Editing a nanobody against 5-hydroxyisourate hydrolase

The surface that this nanobody covered on 5-hydroxyisourate hydrolase was a patch of strands and neighboring loops, reaching to the very end of the enzyme's chain. Leucines, a proline and a tyrosine lay there among histidines, small polar residues and an arginine.

The target sequence: MKNNPITTHVLDTSLGKPASGITIELLVQQDNKWRLLSSAVTNEDGRITDWQDNTWYQEKVDEQLFGTYKIVFLLEPYWQQQNLTAFYPSVDINFKLEDTRHHHIPLLLSPYGYSTYRGS

The starting nanobody: QLQLVESGGGLVQAGGSMRLSCAASGFTNIVLIGWHRQAPGKQRELVAKILFGRIHYDDSVKGRFTISRDNTKNTVYLQMNSLKVEDTAVYYCAAVEDEDDDERMYWGQGTQVTVSS

Folding the sequences together gives this model.
């Protein structure tokens, strides 16, 4: 069993705690188009345990996964649950997977700003 | 224990200057550090931050405030010039530590800044 090669962590920096219940979509670029690979929902720690469909990486050797990806955080329900007005209904982060190391893409989130970077 | 401790707040006249300090202890890999403020009856708002050496300021303070970090990277400063009554708030130091993809956010206790007309 292969470990999840693409992970994320969502911190709500306005509340100072993990952001749970956020739907996340993972897409890969094929033939200049985006193809949905899977989705996940952040748990109480603001993380995903695994993608709902993990066959996209479990059935491949690591080098077959190289490419351009987009991780999409669907935020509007999260803001509505808190009765907040916020600027971002979603956040899309494009990144390249060009080596066999684990790729961690955290999102530091607030209603009117966000930051991201490559973790591991 | 990881801890952020602010100092330097107080009372200042409009047009004056003040320097805030934040001592970070126990941190090994700070990826984001900066200052937020909360005025009475308002939401906490970003003032300035440093993310991997890149500095960002809120538009309301740009040109008046300067964030800096010393050579040890364990103390961050906020130099506040040309202070306005609207800058009155509790100022909080905040940091995100990243230990092996275990990102955690920490806040200081805050320091009061009061700008009198």
């Amino acid at each position: 069993m292969k470990n999840n090669p693409i992970t994320t962590h969502v911190l709500d920096t306005s509340l100072g705690k993990p952001a749970s219940g956020i739907t996340i979509e993972l897409l890969v670029q094929q033939d200049n188009k985006w193809r949905l690979l899977s989705s996940a929902v952040t748990n109480e720690d603001g993380r995903i345990t695994d993608w709902q469909d993990n066959t996209w990486y479990q059935e491949k050797v690591d080098e077959q996964l190289f490419g351009t990806y987009k991780i999409v955080f669907l935020l509007e329900p999260y803001w509505q649950q808190q009765n907040l007005t916020a600027f971002y209904p979603s956040v899309d982060i494009n990144f390249k997977l060009e080596d066999t190391r684990h790729h961690h893409i955290p999102l530091l989130l607030s209603p009117y700003g966000y930051s991201t970077y490559r973790g591991s | 224990q990881l801890q952020l401790v602010e100092s330097g707040g107080g009372l200042v006249q409009a047009g004056g200057s003040m320097r805030l300090s934040c001592a970070a202890s126990g941190f090994t890999n700070i990826v984001l550090i900066g200052w937020h403020r909360q005025a009475p009856g308002k939401q906490r708002e970003l003032v300035a931050k440093i993310l991997f050496g890149r500095i960002h300021y809120d538009d309301s303070v740009k040109g008046r405030f300067t964030i800096s970090r010393d050579n040890t990277k364990n103390t961050v400063y906020l130099q506040m010039n040309s202070l306005k009554v609207e800058d009155t708030a509790v100022y909080y130091c905040a940091a995100v530590e990243d230990e092996d993809d275990d990102e955690r956010m920490y806040w200081g206790q805050g320091t009061q800044v009061t700008v009198s007309s």

Every structure and binding outcome here was computed, and none was measured in an experiment. Residues were numbered sequentially along each chain, without an antibody numbering scheme. Each variant was built from, and compared with, the best design so far, called the reference.

At the start, the binder's V31 in CDR1 and F52 in CDR2 lay against target Y117, to which D98 in CDR3 made a hydrogen bond. Farther along CDR3, D102 formed a salt bridge with target R47, and E103 hydrogen-bonded to target H9 and H104.

1. V31I, in CDR1, ranked far better and became the reference. Like valine, isoleucine rested against target Y117, and its extra carbon may have fitted the ring more snugly. Contacts also changed elsewhere: binder L32 and K49 engaged target T13 as binder M105 left it, and binder H36 gained a hydrogen bond to the backbone of target S14.

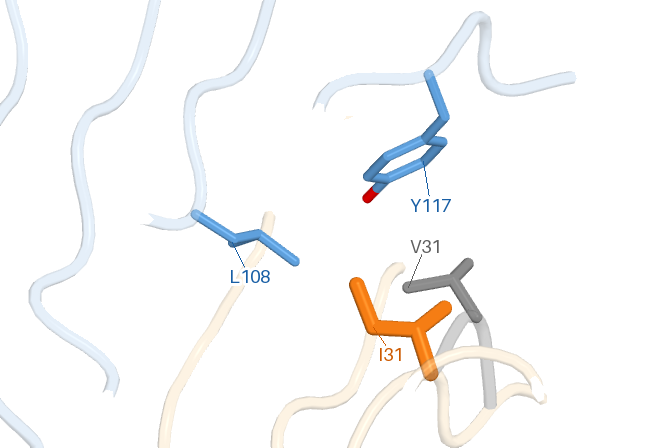
V31I near target L108 and Y117, with the old side chain in gray, the new one in orange and target residues in blue. Each close-up shows one of several predicted models, with close polar atoms joined by dashes; the text follows the consensus of the predictions, so the two can differ.

2. With L32Q+D101N, in CDR1 and CDR3, the modelled interaction got much weaker. Glutamine gave up leucine's packing against target T13 and only grazed target L108. Asparagine made hydrogen bonds to target R47 and S120, but the binder shifted and lost those to target T13 and S14. This variant alone could not separate the two edits.

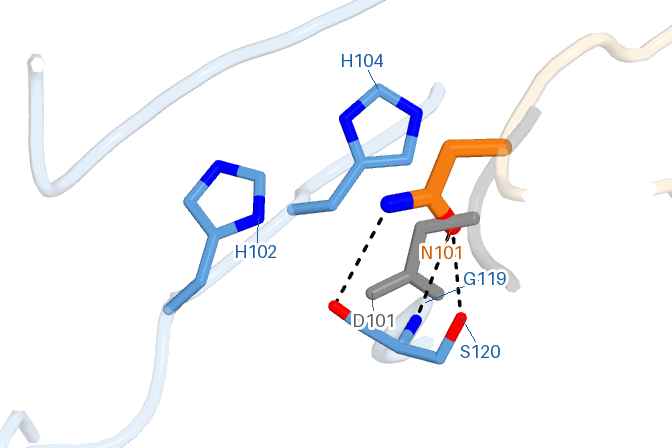
D101N beside target H102, H104, G119 and S120.

3. L51F, in CDR2, was disfavored by the calculation. Leucine had hardly reached the target, whereas the larger ring lay against target S115 and Y117. However, the binder moved, and its L32, K49 and H36 lost their hold on target T13 and S14, perhaps costing more than the ring gained.

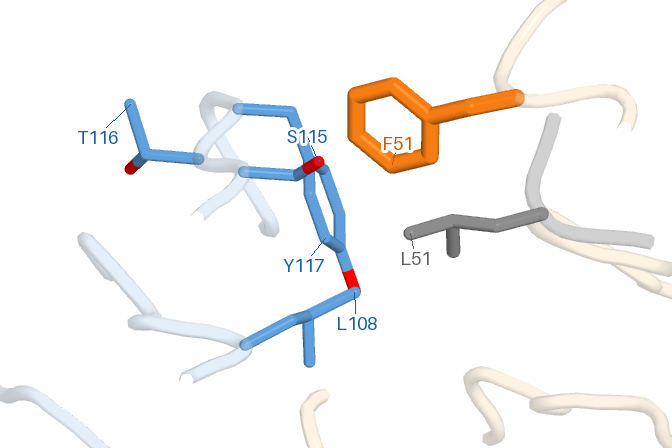
L51F with target L108, S115, T116 and Y117.

4. On its own, L32Q ranked worse. The polar amide merely brushed target T13 and L108, where leucine had packed against T13, and the hydrogen bonds to target T13 and S14 disappeared again. Leucine seemed to help hold this reference against that loop.

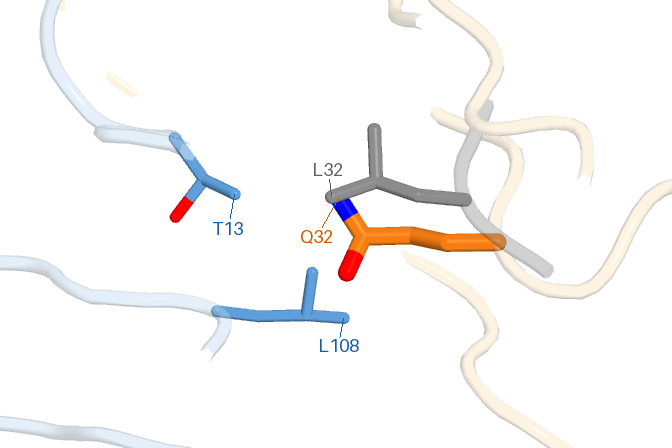
L32Q next to target T13 and L108.

5. D101N alone was predicted to bind far more weakly. The neutral amide kept its packing against target H104 and added contacts with target G119 and S120, while the residue's backbone hydrogen bond moved from H104 to target R47. Binder H36 lost its bond to target S14, but the contacts did not explain so large a drop.

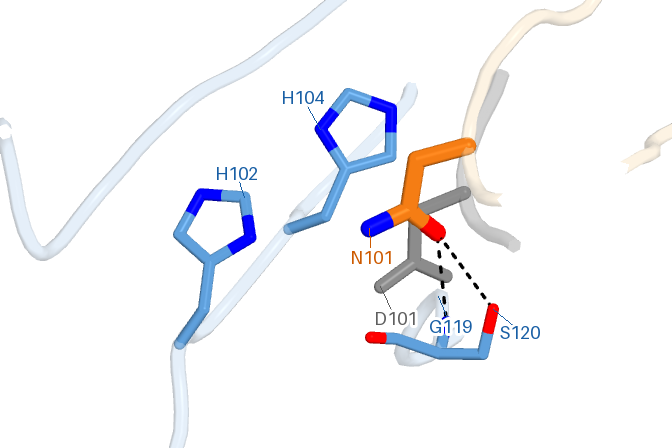
D101N among target H102, H104, G119 and S120.

6. F52L+D98S, in CDR2 and CDR3, left the ranking about the same and was not kept. Leucine only skimmed target Y117, where phenylalanine had packed, while serine preserved aspartate's hydrogen bond and packing there. This suggested that the bond needed no negative charge, although new contacts with target L108 and H102 could have masked a loss.

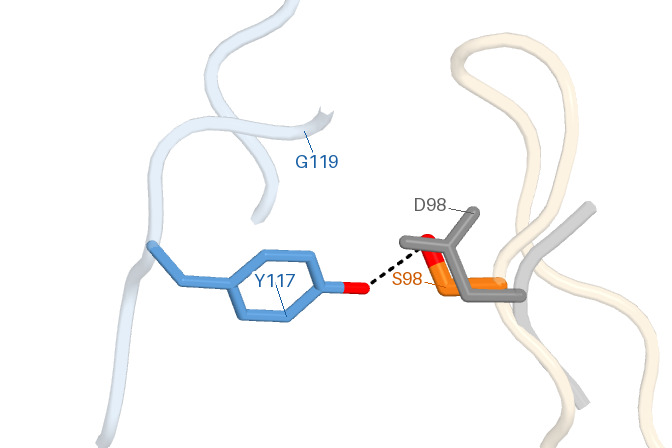
D98S with target Y117 and G119.

7. The modelled interaction got stronger with L51F+E103M, in CDR2 and CDR3, and both edits entered the reference. Glutamate's side chain had hydrogen-bonded to target H9, H104 and Y117. Methionine kept a backbone bond to H9 and lay across target H9, L11, P106, L108 and Y117, a largely nonpolar surface that plausibly suited a flexible, greasy chain. The binder shifted, with its F51 covering target L108, S115 and Y117 and its L32 leaving target T13. Since L51F alone had ranked worse, methionine appeared to matter, though it was never tried without the ring.

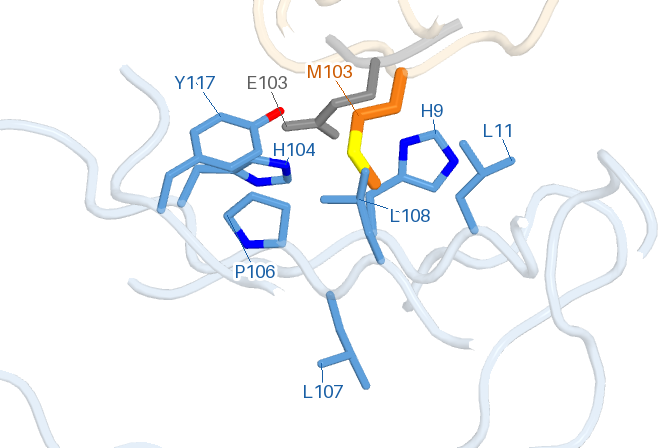
E103M amid target H9, L11, H104, P106, L108 and Y117.

8. F51I+D102Y was less likely to bind, by the model. In CDR2, isoleucine retained target L108 but no longer reached S115 or Y117. In CDR3, tyrosine traded the salt bridge with target R47 for packing and a hydrogen bond to target D45. Either the lost ring at 51 or the lost charge at 102 could have been responsible.

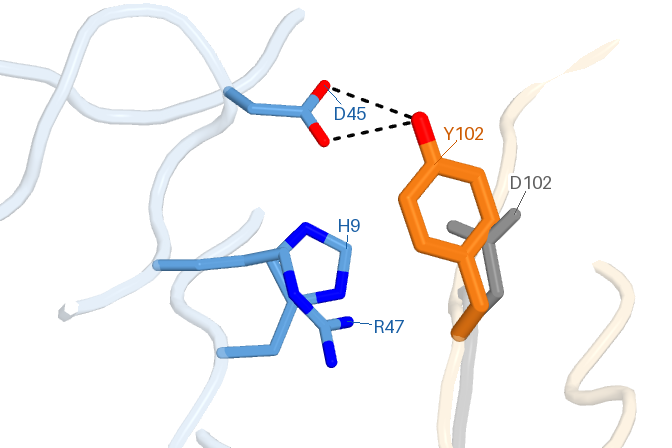
D102Y near target H9, D45 and R47.

9. H56Y, in CDR2, made no clear difference to the ranking, and the reference stayed. Neither histidine nor tyrosine was in lasting contact with the target, which probably explained the indifference.

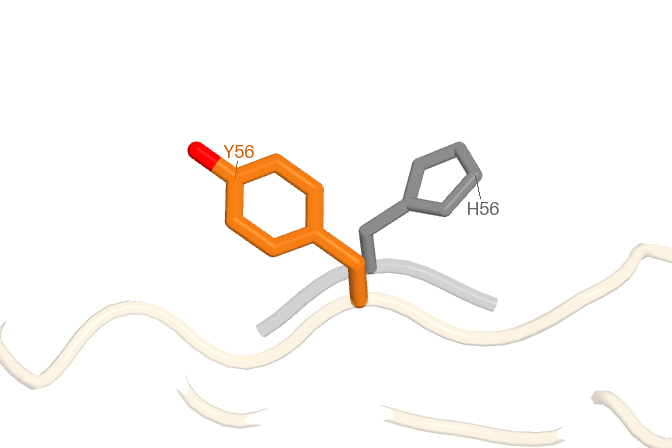
H56Y, with no target residue close enough to be drawn.

10. The calculation disfavored F52T+M105S. The small threonine in CDR2 lost touch with target Y117, while serine in CDR3 kept methionine's contacts with target L11 and G16 but fell short of T13. Both edits removed nonpolar bulk from the interface, and either might have carried the cost.

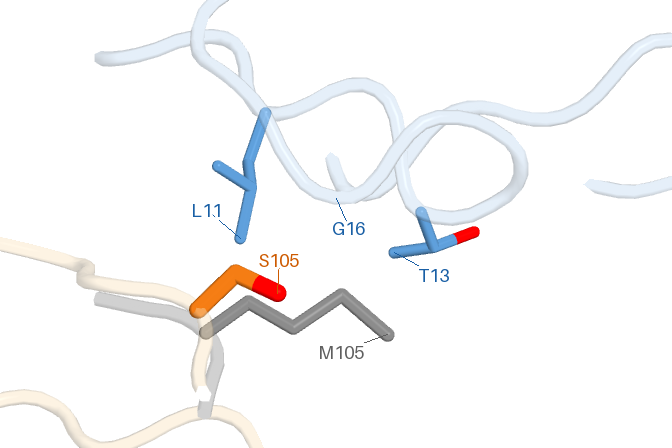
M105S beside target L11, T13 and G16.

11. F52W+D102E ranked far worse. Tryptophan still lay against target Y117, and glutamate still formed the salt bridge with target R47, so the contacts offered little explanation. Each edit preserved the chemistry while enlarging the side chain, which hinted that size mattered in at least one place.

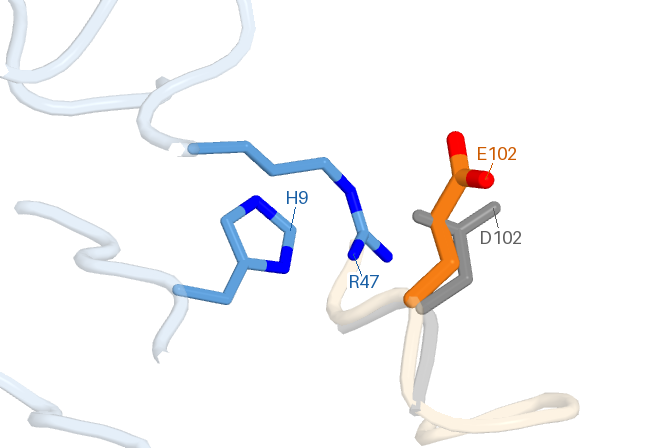
D102E with target H9 and R47.

12. Much weaker binding was predicted for V96I+D102E, both in CDR3. Isoleucine met target L11 and L108 just as valine had, but this time glutamate lost the salt bridge and scarcely reached target R47. Its presence in two large drops cast suspicion on the longer acid, although D102E was never isolated.

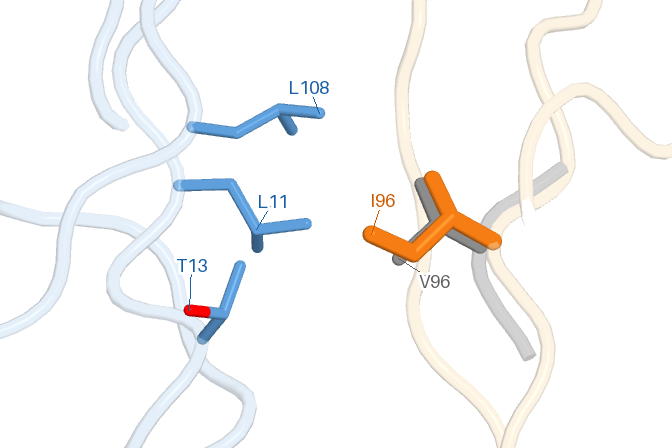
V96I next to target L11, T13 and L108.

13. L32Q+D101N, now on the reference carrying F51 and M103, was predicted to bind more tightly and was carried forward. Binder L32 had already left target T13, so glutamine presumably had little packing to forfeit. Asparagine kept hydrogen bonds to target R47 and the backbone of S120, and packed against target G119 in place of S120. These small changes did not clearly explain the gain, but the same pair had ranked far worse in variant 2, so its effect depended on the surrounding design.

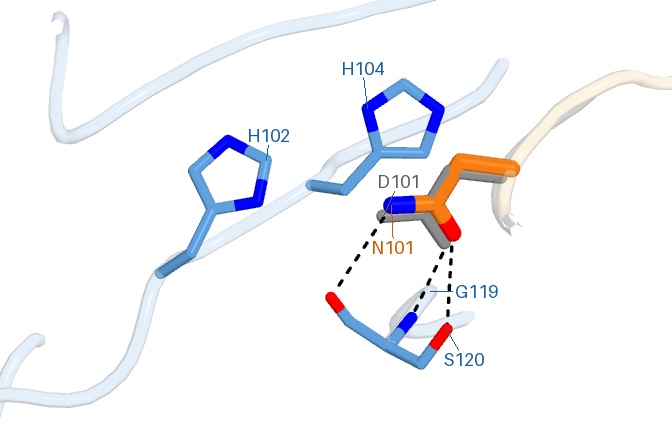
D101N near target H102, H104, G119 and S120.

14. By the model, F52L+M103I was far less likely to bind. Leucine maintained the CDR2 contact with target Y117. In CDR3, isoleucine held on to target H9, L11 and P106 but lost L108 and Y117, suggesting that a shorter, branched chain could not span what methionine had. A contribution from F52L remained possible.

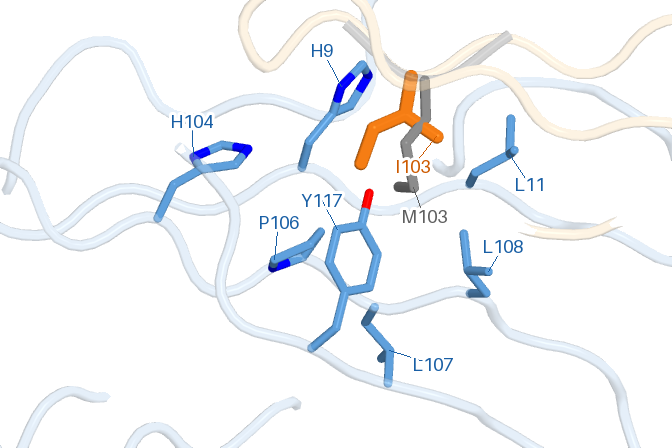
M103I among target H9, L11, P106, L108 and Y117.

15. N101G made the modelled interaction weaker. Glycine formed backbone hydrogen bonds with target H9, R47 and H104, but lost asparagine's packing against target H104 and G119 and its bond to the backbone of target S120. Those losses, or a floppier CDR3, may have outweighed the new bonds.

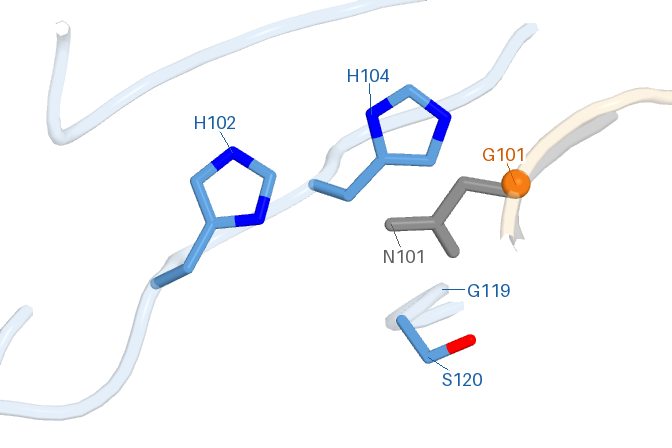
N101G with target H102, H104, G119 and S120.

16. F51Y was strongly disfavored by the calculation. The ring still covered target L108, S115 and Y117, and the hydroxyl added a hydrogen bond to the backbone of target T116. The contacts did not account for the result, though stripping water from a hydroxyl can cost more than its new bond repays.

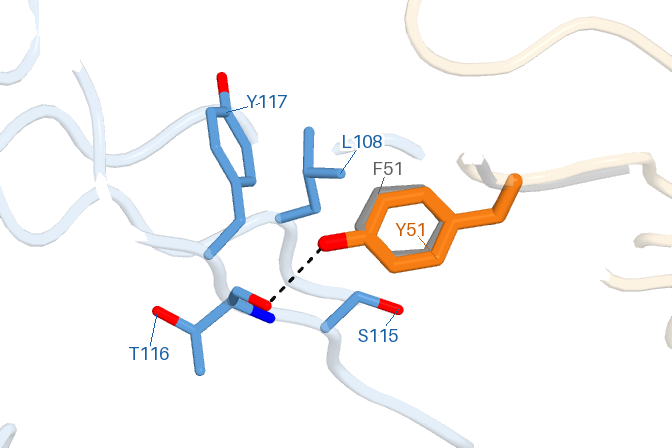
F51Y beside target L108, S115, T116 and Y117.

17. With F52L+M103H, the design ranked far worse. Leucine again stayed against target Y117. Histidine hydrogen-bonded to target H9 and Y117 but abandoned target L11 and L108. Polar bonds seemed a poor substitute for covering those leucines, although F52L again shared the suspicion.

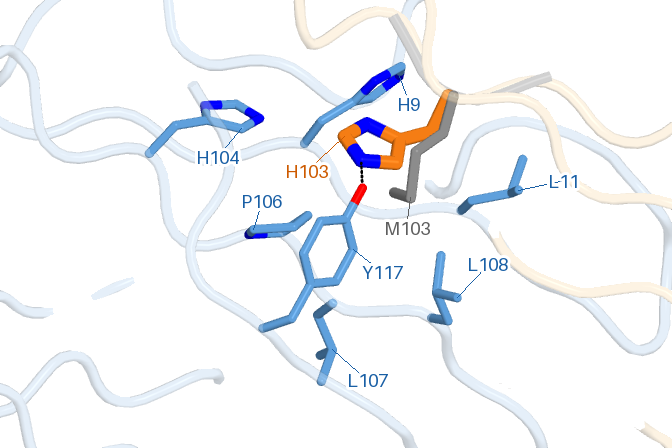
M103H amid target H9, L11, P106, L108 and Y117.

18. F51H was predicted to bind much more weakly. The smaller, polar ring hydrogen-bonded to target S115 but lost target L108 and Y117, and binder V96 also came away from L108. Together with tyrosine, it pointed to a preference for a wholly nonpolar ring at this position.

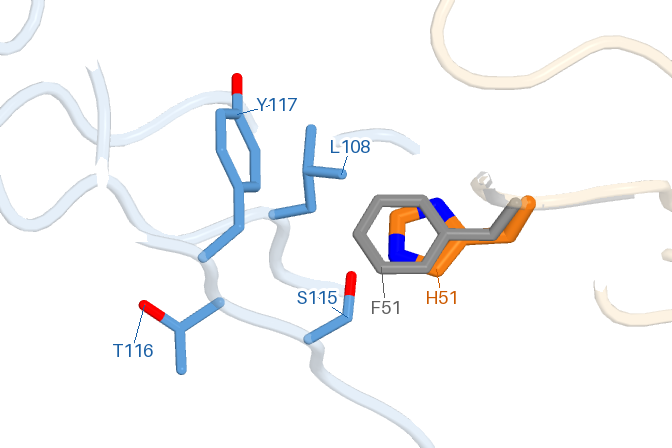
F51H near target L108, S115, T116 and Y117.

The best design overall was variant 13, which carried V31I+L32Q+L51F+D101N+E103M. It ranked far better than the start, and its interface was predicted with confidence.

Its sequence: QLQLVESGGGLVQAGGSMRLSCAASGFTNIIQIGWHRQAPGKQRELVAKIFFGRIHYDDSVKGRFTISRDNTKNTVYLQMNSLKVEDTAVYYCAAVEDEDNDMRMYWGQGTQVTVSS

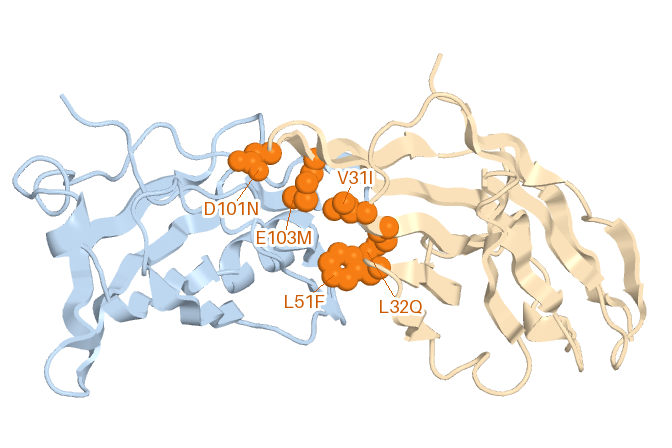
The whole final complex, with the target in pale blue, the binder in pale orange and the side chains that differ from the start as orange spheres.

What the predictions favored, then, was nonpolar cover over target L11, P106, L108 and Y117. On the binder, that meant isoleucine at 31, the clearest gain from a single edit, and phenylalanine at 51 together with a long, flexible methionine at 103. Binder F52, V96 and M105 completed the cover, though their individual worth was never isolated.

Around that patch, the favored binder kept hydrogen bonds from K49 to target S115 and from D98 to target Y117, with a short acid at 102 facing target R47. At binder 101, asparagine was favored over glycine, but the amides at 32 and 101 helped only when tried together after F51 and M103 were in place.

The predictions argued against polar rings at binder 51 and, less certainly because the edits came in pairs, against replacing M103, lengthening or neutralizing D102, or putting small polar residues at 52 and 105. Added hydrogen bonds were, by themselves, a poor guide to tighter predicted binding on this surface.